Student: How does an antibody grip a surface where lysines and arginines sit beside exposed leucines and aromatic rings? That is the problem on Pleckstrin homology-like domain family A member 2.

The target: MKGPGAASPSEVIREGELEKRSDSLFQLWKKKAVVLSKDSLSLFSPEAGKARGGGGKELRFGSIQKVDCVERTGKYVYFTIVTTDRKEIDFRCPGESCWNASITMALIDFQNKRAIEDFKSPGAR

The starting Fv: VH: EVQLVQSGAEVKKPGSSVKVSCKASGYTFRNPDMHWVRQAPGQGLEWIGEINTNNGKANYNQKFKDRATLTVDKSTSTAYMELSSLRSEDTAVYYCARPDDEAPPGENDIIWGQGTLVTVSS VL: DIQMTQSPSSVSASVGDRVTITCKASQGVGDELAWYQQKPGKSPKLLIYATNNLQSGVPSRFSDSGSGTDFTLTISSLQPEDFATYFCQQLYSAPATFGGGTKVEIK

A model of the two together, with the target as the first chain:
């Protein structure tokens, strides 16, 4: 049984690979397999977790404040996801991949949908 | 590419000081940190400290904090490590190292200097 | 400080042998562990960081395993160019401590 507006929370927009900065002393970059969905960005170690379908870290868009595009170089775009509890998670991708744009657009679409739903609530006058 | 070139080998007497230079070429705009590590002959590696090359703030391994001084000259892109009150056990190869944020994926993300042998002998 | 205990201190092996080097941290370091190869007169070369993240140009015969406190570097079939000294390093917290090294020698 499903009501109107019920959707799979895991509808996938894009899959691929990003690099995430480690919190280590040298702050080295780690490769991550990523799945961008309409409501989240999921991160997995490459090759380790693919067989399981779940595992890894999930960044839900409800917990993301913004995506800052920090810098572009000839090789990379560097961007930071800032969470609502003020954590900063640094990423980079090849410039032509446009991962920062894909994530930003998905986040904006999510936030617009929530704003429309909040406006429609009985108290939203 | 980022490249680190260190000053030449030095022979020092006990009680003196040594200042090793590490000149960087290339640009590293995301991670400004320069690390210093030493290796005594036939022995393991030992982290001395790190310095933020943008603001000059250094963090030291407690073992060295009273004798080591890390500095940077931004105008010449050169980092320095000075070690005072030298003893024979300070004889080692001294390395500078820094992350290379522009390294392609799967390449060596740490650039090391060639090493500077400091020999402390009577 | 996090102490890194590496064993063995040396190993003598033949071409084709499987070589295993262990590294034990005095407290948990997650996956923040690096393995280096160093040949005489050269600076260290990063081989692997954060479990099976092999650096470019590192042969697939090199692998590592472990998390937390117990880590292993394995060379599945030793080649003549693999005799060198190997070090682990934890990158979890300052000071970034190293293991004592393992010298791999060809018999």
């Amino acid at each position: 049984m499903k009501g109107p507006g019920a959707a799979s929370p895991s509808e996938v927009i894009r899959e691929g690979e990003l690099e995430k900065r480690s919190d280590s002393l040298f702050q080295l970059w780690k490769k991550k397999a990523v799945v961008l969905s309409k409501d989240s960005l999921s991160l997995f170690s490459p090759e380790a977790g693919k067989a399981r379908g779940g595992g890894g870290k999930e960044l839900r868009f409800g917990s993301i404040q913004k995506v800052d595009c920090v810098e572009r170089t000839g090789k990379y775009v560097y961007f930071t996801i800032v969470t609502t509890d003020r954590k900063e998670i640094d990423f980079r991708c090849p410039g032509e991949s446009c991962w920062n744009a894909s994530i930003t657009m998905a986040l904006i679409d999510f936030q617009n949908k929530r704003a429309i739903e909040d406006f429609k609530s009985p108290g939203a006058r | 590419e980022v490249q680190l070139v260190q000053s030449g080998a030095e022979v020092k007497k006990p009680g003196s000081s040594v200042k090793v230079s590490c000149k960087a070429s290339g640009y590293t705009f995301r991670n400004p940190d320069m690390h210093w590590v030493r290796q005594a002959p036939g022995q393991g590696l030992e982290w001395i400290g790190e310095i933020n090359t943008n603001n000059g703030k250094a963090n030291y391994n407690q073992k060295f904090k009273d004798r080591a001084t890390l500095t940077v000259d931004k105008s010449t892109s050169t980092a320095y490590m000075e070690l005072s009150s030298l003893r024979s056990e300070d004889t080692a190869v001294y390395y500078c190292a820094r992350p290379d944020d522009e390294a392609p994926p799967g390449e060596n993300d740490i650039i090391w200097g060639q090493g500077t042998l400091v020999t402390v002998s009577s | 400080d996090i102490q890194m205990t590496q064993s063995p201190s040396s190993v003598s092996a033949s071409v084709g042998d499987r070589v295993t080097i262990t590294c034990k941290a005095s407290q948990g370091v997650g996956d923040e562990l690096a393995w280096y190869q160093q040949k005489p007169g050269k600076s260290p070369k990063l081989l692997i960081y954060a479990t099976n993240n092999l650096q470019s140009g590192v042969p697939s015969r090199f692998s590592d395993s472990g998390s937390g406190t117990d880590f292993t570097l394995t060379i599945s079939s030793l080649q003549p160019e693999d005799f060198a000294t190997y070090f682990c390093q934890q990158l979890y917290s300052a000071p970034a401590t190293f293991g004592g090294g393992t010298k791999v020698e060809i018999k």

Tutor: Every structure and outcome here is a computed estimate, not a measurement. Numbering is sequential along each chain. Binder residues carry VH or VL; the rest are the target's. Each candidate is built on, and compared with, the best design so far, the reference.

Student: VH R30 rests on Y78 near R21, and VH I110 on F26. Is VH R30→Q + VH I110→T a gain, loss, or wash?

Tutor: A large predicted loss, with no reliable pose. Any relief of repulsion from R21 may be outweighed by poorer packing on the two rings.

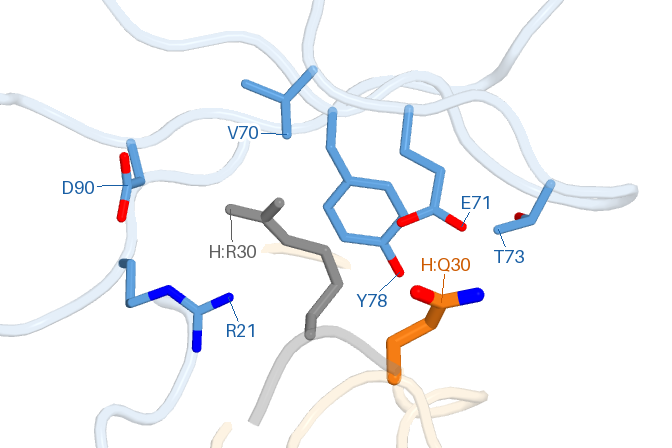
VH R30→Q overlaid on the reference pose near R21, E71 and Y78, with the old side chain gray, the new orange and target residues blue. The close-ups each come from a single predicted structure, whose polar contacts are dashed; a bond that most other predictions lack is treated as absent in the text.

Student: VL E32 contacts S22 and S24 and salt-bridges K30; VL L91 bonds to L25 backbone to backbone and touches F26. How does VL E32→S + VL L91→T affect the bound state?

Tutor: It is greatly destabilised in the model, leaving no trustworthy pose. The shorter side chains probably surrender both charge pairing and hydrophobic cover.

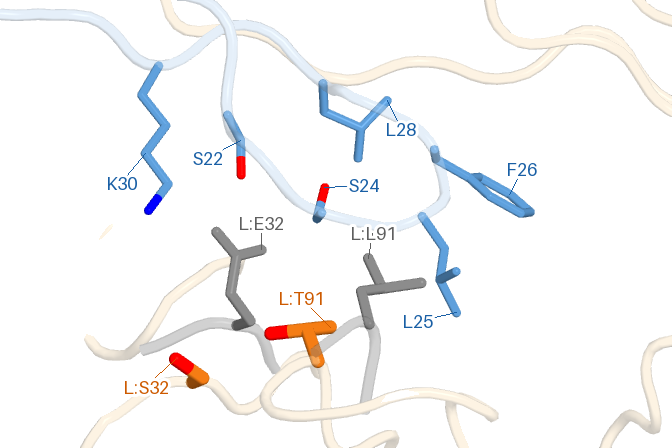
VL E32→S + VL L91→T overlaid near S22, L25, F26 and K30.

Student: VL S93 grazes L25, while VH R30 lies on Y78. Which way does affinity move with VH R30→S + VL S93→H?

Tutor: Downward, by prediction. The placement is uncertain; losing the arginine is again a suspect, but so is the bulkier histidine.

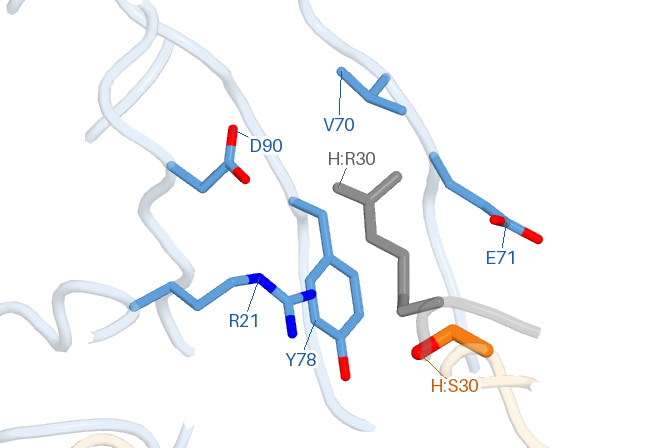
VH R30→S overlaid near R21, E71 and Y78.

Student: VH A103's backbone bonds to Y76, and VL A94 touches L25. Would VH A103→D + VL A94→D bind any differently?

Tutor: Yes, it is expected to bind more weakly. No dependable pose emerges. Although the site is basic, a carboxylate against L25 could be costly.

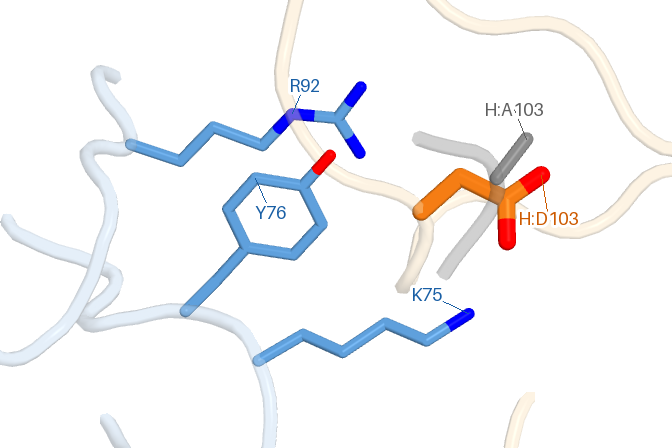
VH A103→D overlaid near K75, Y76 and R92.

Student: Neither VH A58 nor VH E107 holds a lasting contact. Quick check on VH A58→T + VH E107→Q: gain, loss, or wash?

Tutor: A computed wash, so the starting design remains the reference. VH Q107 bonds to R92 through its backbone, which needs no particular side chain.

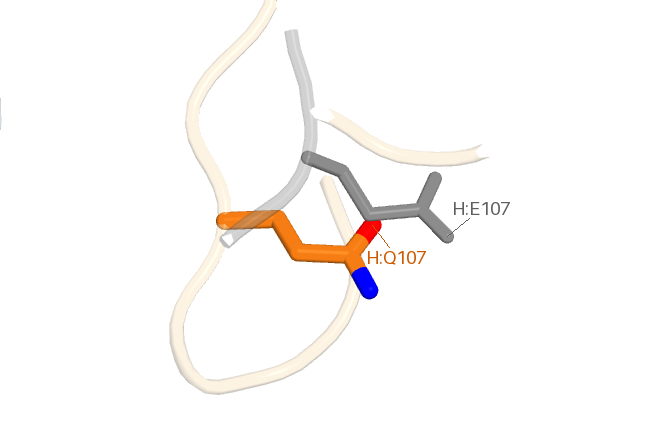
VH E107→Q, with no target residue close enough to draw.

Student: VH D33 only brushes Q27, and VH N108 has no regular partner. What does VH D33→L + VH N108→I do to the bound state?

Tutor: It is predicted to be stabilised, and both substitutions carry forward. VH L33 packs against Q27, and VH I108 skims W29. VH W47 gains contact with F26, while VH P99 loses F26 and VL A94 loses L25. Nonpolar side chains may be easier to bury here, though neither earns separate credit.

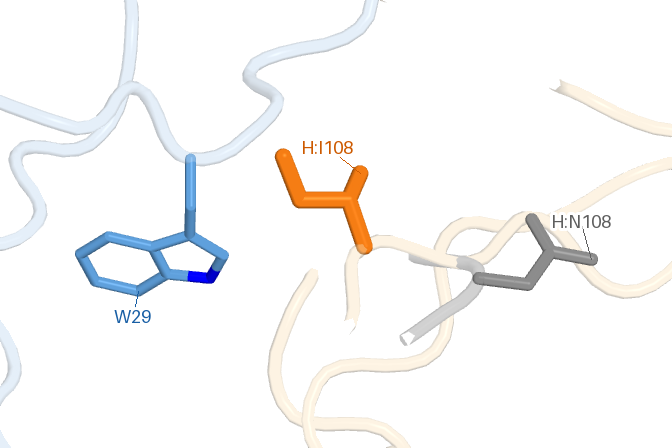
VH N108→I beside W29, with the old binder overlaid on the new pose.

Student: VH I108 skims W29, as VL Q89 does F26. Where does affinity go with VH I108→Y + VL Q89→I?

Tutor: Downward, in the model. Neither newcomer keeps a steady contact, so those light touches on aromatic rings may matter.

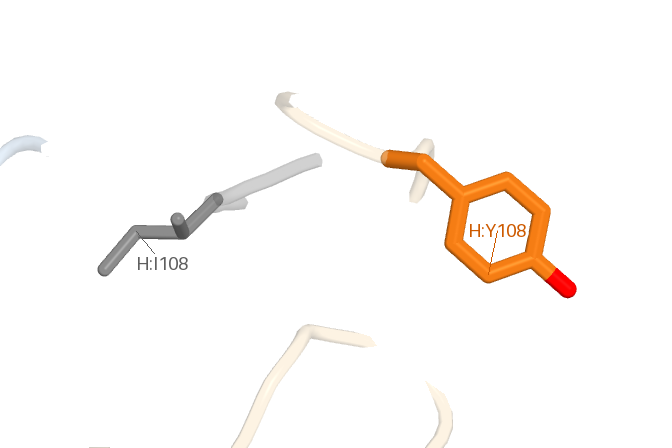
VH I108→Y, with no target residue within drawing range.

Student: VL T51 lies against E47, and VL S93 grazes L25. Would VL T51→N + VL S93→V change binding?

Tutor: Yes, it is predicted to be stronger, making this the reference. VL N51 lets go of E47, and VL V93 still only grazes L25. VH G106 gains a backbone bond to K31 and VL A94 regains L25, so the benefit may be indirect.

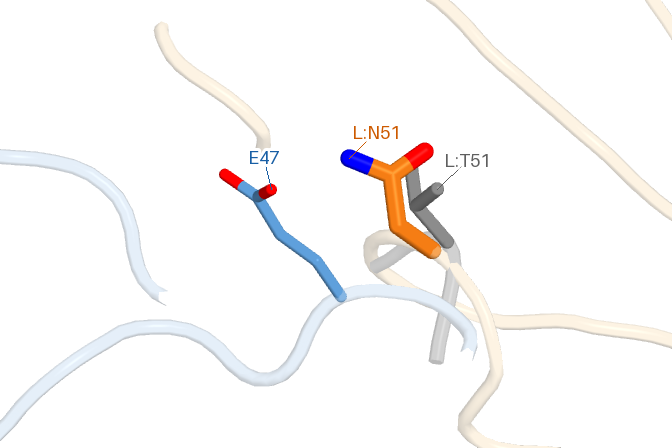
VL T51→N beside E47.

Student: VH R30 now salt-bridges E71 besides touching Y78, and VH P99 meets F26 and L28. Is VH R30→K + VH P99→A a gain, loss, or wash?

Tutor: A large computed loss. The pose changes: VH K30 finds no stable partner, and VH A99 meets L25. Arginine's reach, proline's rigidity, or both may hold the original arrangement.

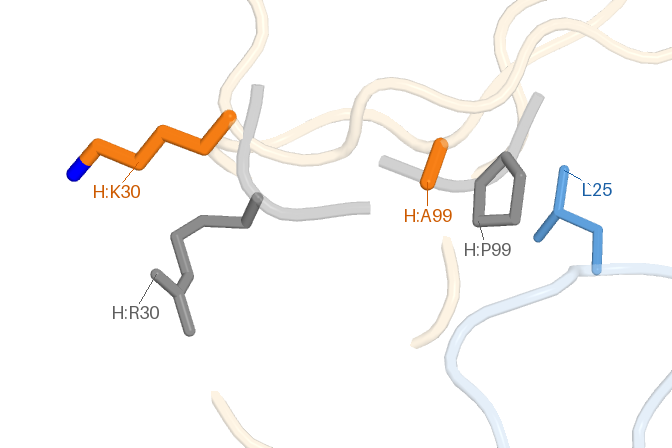
VH R30→K + VH P99→A with L25, the old binder overlaid on the new pose.

Student: VL Y49 bonds to S22 and lies against L28 and K30; VL L91 holds L25 and F26. How does the bound state fare with VL Y49→L + VL L91→M?

Tutor: It is destabilised, by prediction. VL L49 keeps only L28, although VL M91 adds S24 and L28. Among other shifts, VH E102 loses its bond to Y78. The additions apparently cannot replace what is lost.

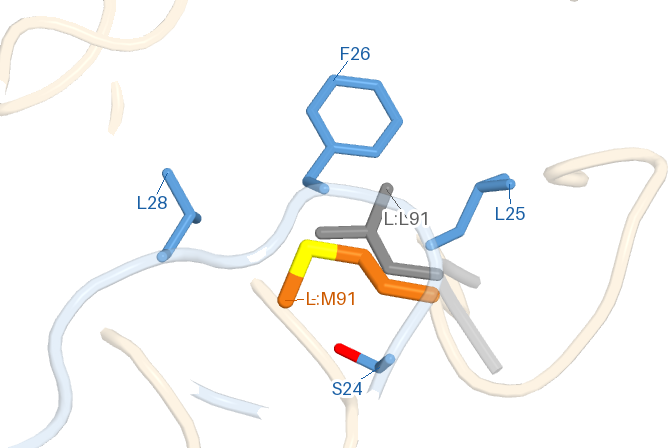
VL L91→M among S24, L25, F26 and L28.

Student: VH A103 and VH E107 bond through their backbones to Y76 and R92, respectively. Which direction does affinity take with VH A103→S + VH E107→Y?

Tutor: Upward, as modelled, and both join the reference. The backbone bonds persist, and VH S103 adds a hydrogen bond to R92. That hydroxyl plausibly helps, though the tyrosine may contribute too.

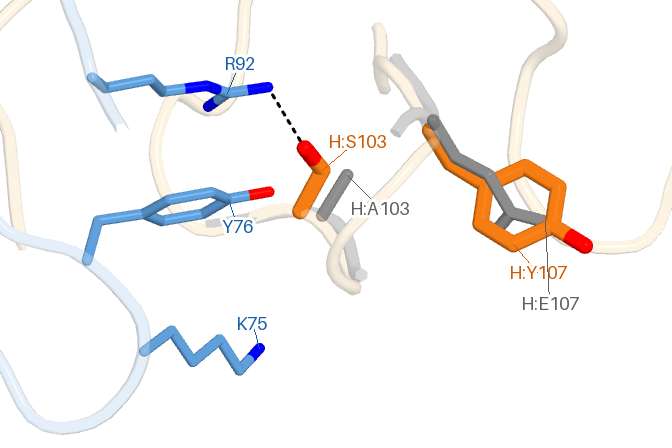
VH A103→S + VH E107→Y near K75, Y76 and R92.

Student: VH E102 bonds to T73, Y78 and, by its backbone, K75; VH I108 now sits against W29. Would VH E102→N + VH I108→N bind differently?

Tutor: Yes, more weakly, by prediction. VH N102 trades those bonds for a backbone bond to Y76. VH N108 touches L28 and W29 and bonds to the latter's backbone, so the lost glutamate network seems the likelier cause.

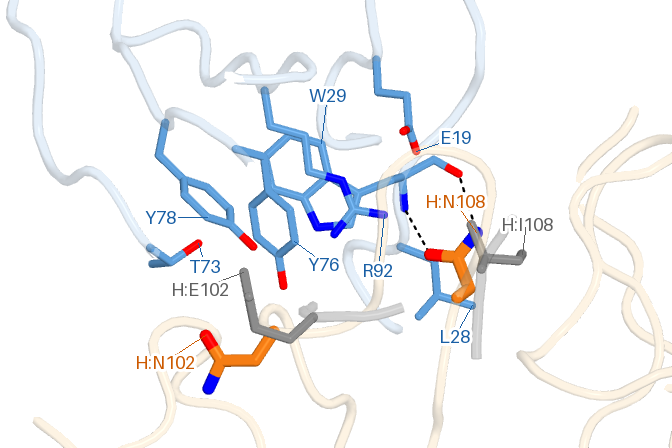
VH E102→N + VH I108→N near L28, W29, T73, Y76 and Y78.

Student: VH L33 touches Q27, and VL D31 salt-bridges K30. Gain, loss, or wash for VH L33→F + VL D31→E?

Tutor: A predicted loss. Both interactions survive, and VH P105 gains packing against Y76, so the contacts don't explain it.

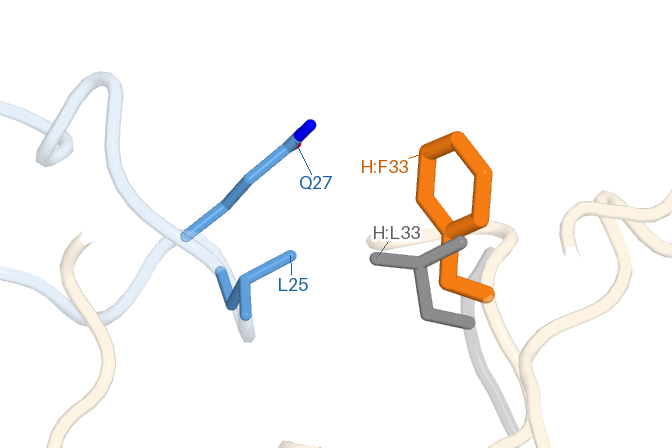
VH L33→F near L25 and Q27.

Student: VH S103 bonds to Y76 and R92, and VL E32 to S22, S24 and K30. What happens to the bound state with VH S103→E + VL E32→S?

Tutor: It is sharply destabilised in the model, with no credible pose. Both candidates with serine at VL 32 suffer, as do both with an acid at VH 103, so either could be responsible.

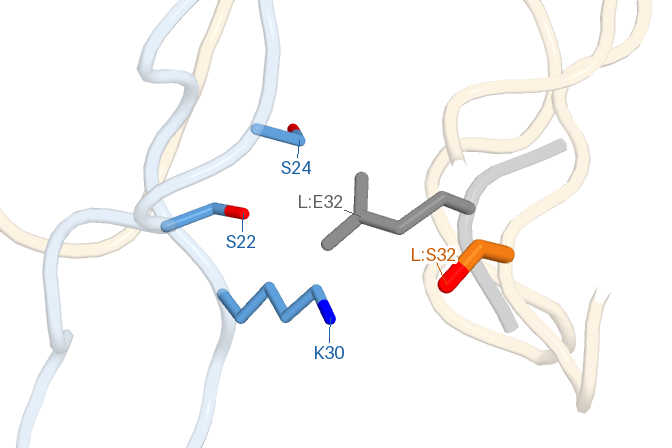
VL E32→S overlaid near S22, S24 and K30.

Student: Which design comes out best?

Tutor: The one carrying VH D33→L + VH A103→S + VH E107→Y + VH N108→I + VL T51→N + VL S93→V. It is predicted to bind far better than the start, with a confidently modelled interface.

Its sequence: VH: EVQLVQSGAEVKKPGSSVKVSCKASGYTFRNPLMHWVRQAPGQGLEWIGEINTNNGKANYNQKFKDRATLTVDKSTSTAYMELSSLRSEDTAVYYCARPDDESPPGYIDIIWGQGTLVTVSS VL: DIQMTQSPSSVSASVGDRVTITCKASQGVGDELAWYQQKPGKSPKLLIYANNNLQSGVPSRFSDSGSGTDFTLTISSLQPEDFATYFCQQLYVAPATFGGGTKVEIK

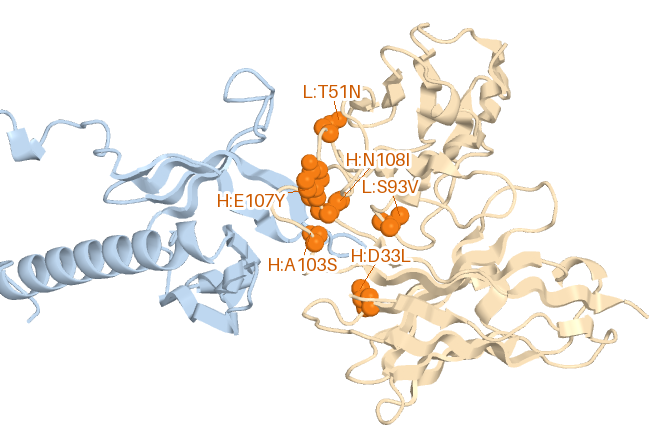
The final complex, target pale blue and binder pale orange, with substituted side chains as orange spheres.

Student: What does this target want from a binder?

Tutor: The predictions favor nonpolar cover for L25, F26 and L28, supplied by VH W47, VH P99, VH I110, VL Y49, VL L91 and VL A94. They also favor precisely placed acids: VL D31 and VL E32 at K30, VH D101 at R21, and VH E102 accepting hydrogen bonds from T73 and Y78. Around these, they prefer arginine at VH 30 for E71 and Y78, a small hydroxyl at VH 103 for R92, and medium aliphatic side chains at VH 33 and VH 108 for Q27 and W29.

They discourage shortening the anchoring side chains, adding acids at VH 103 or VL 94, and putting aromatic rings at VH 33 or VH 108. Because the substitutions come in pairs, each single-position preference remains an inference.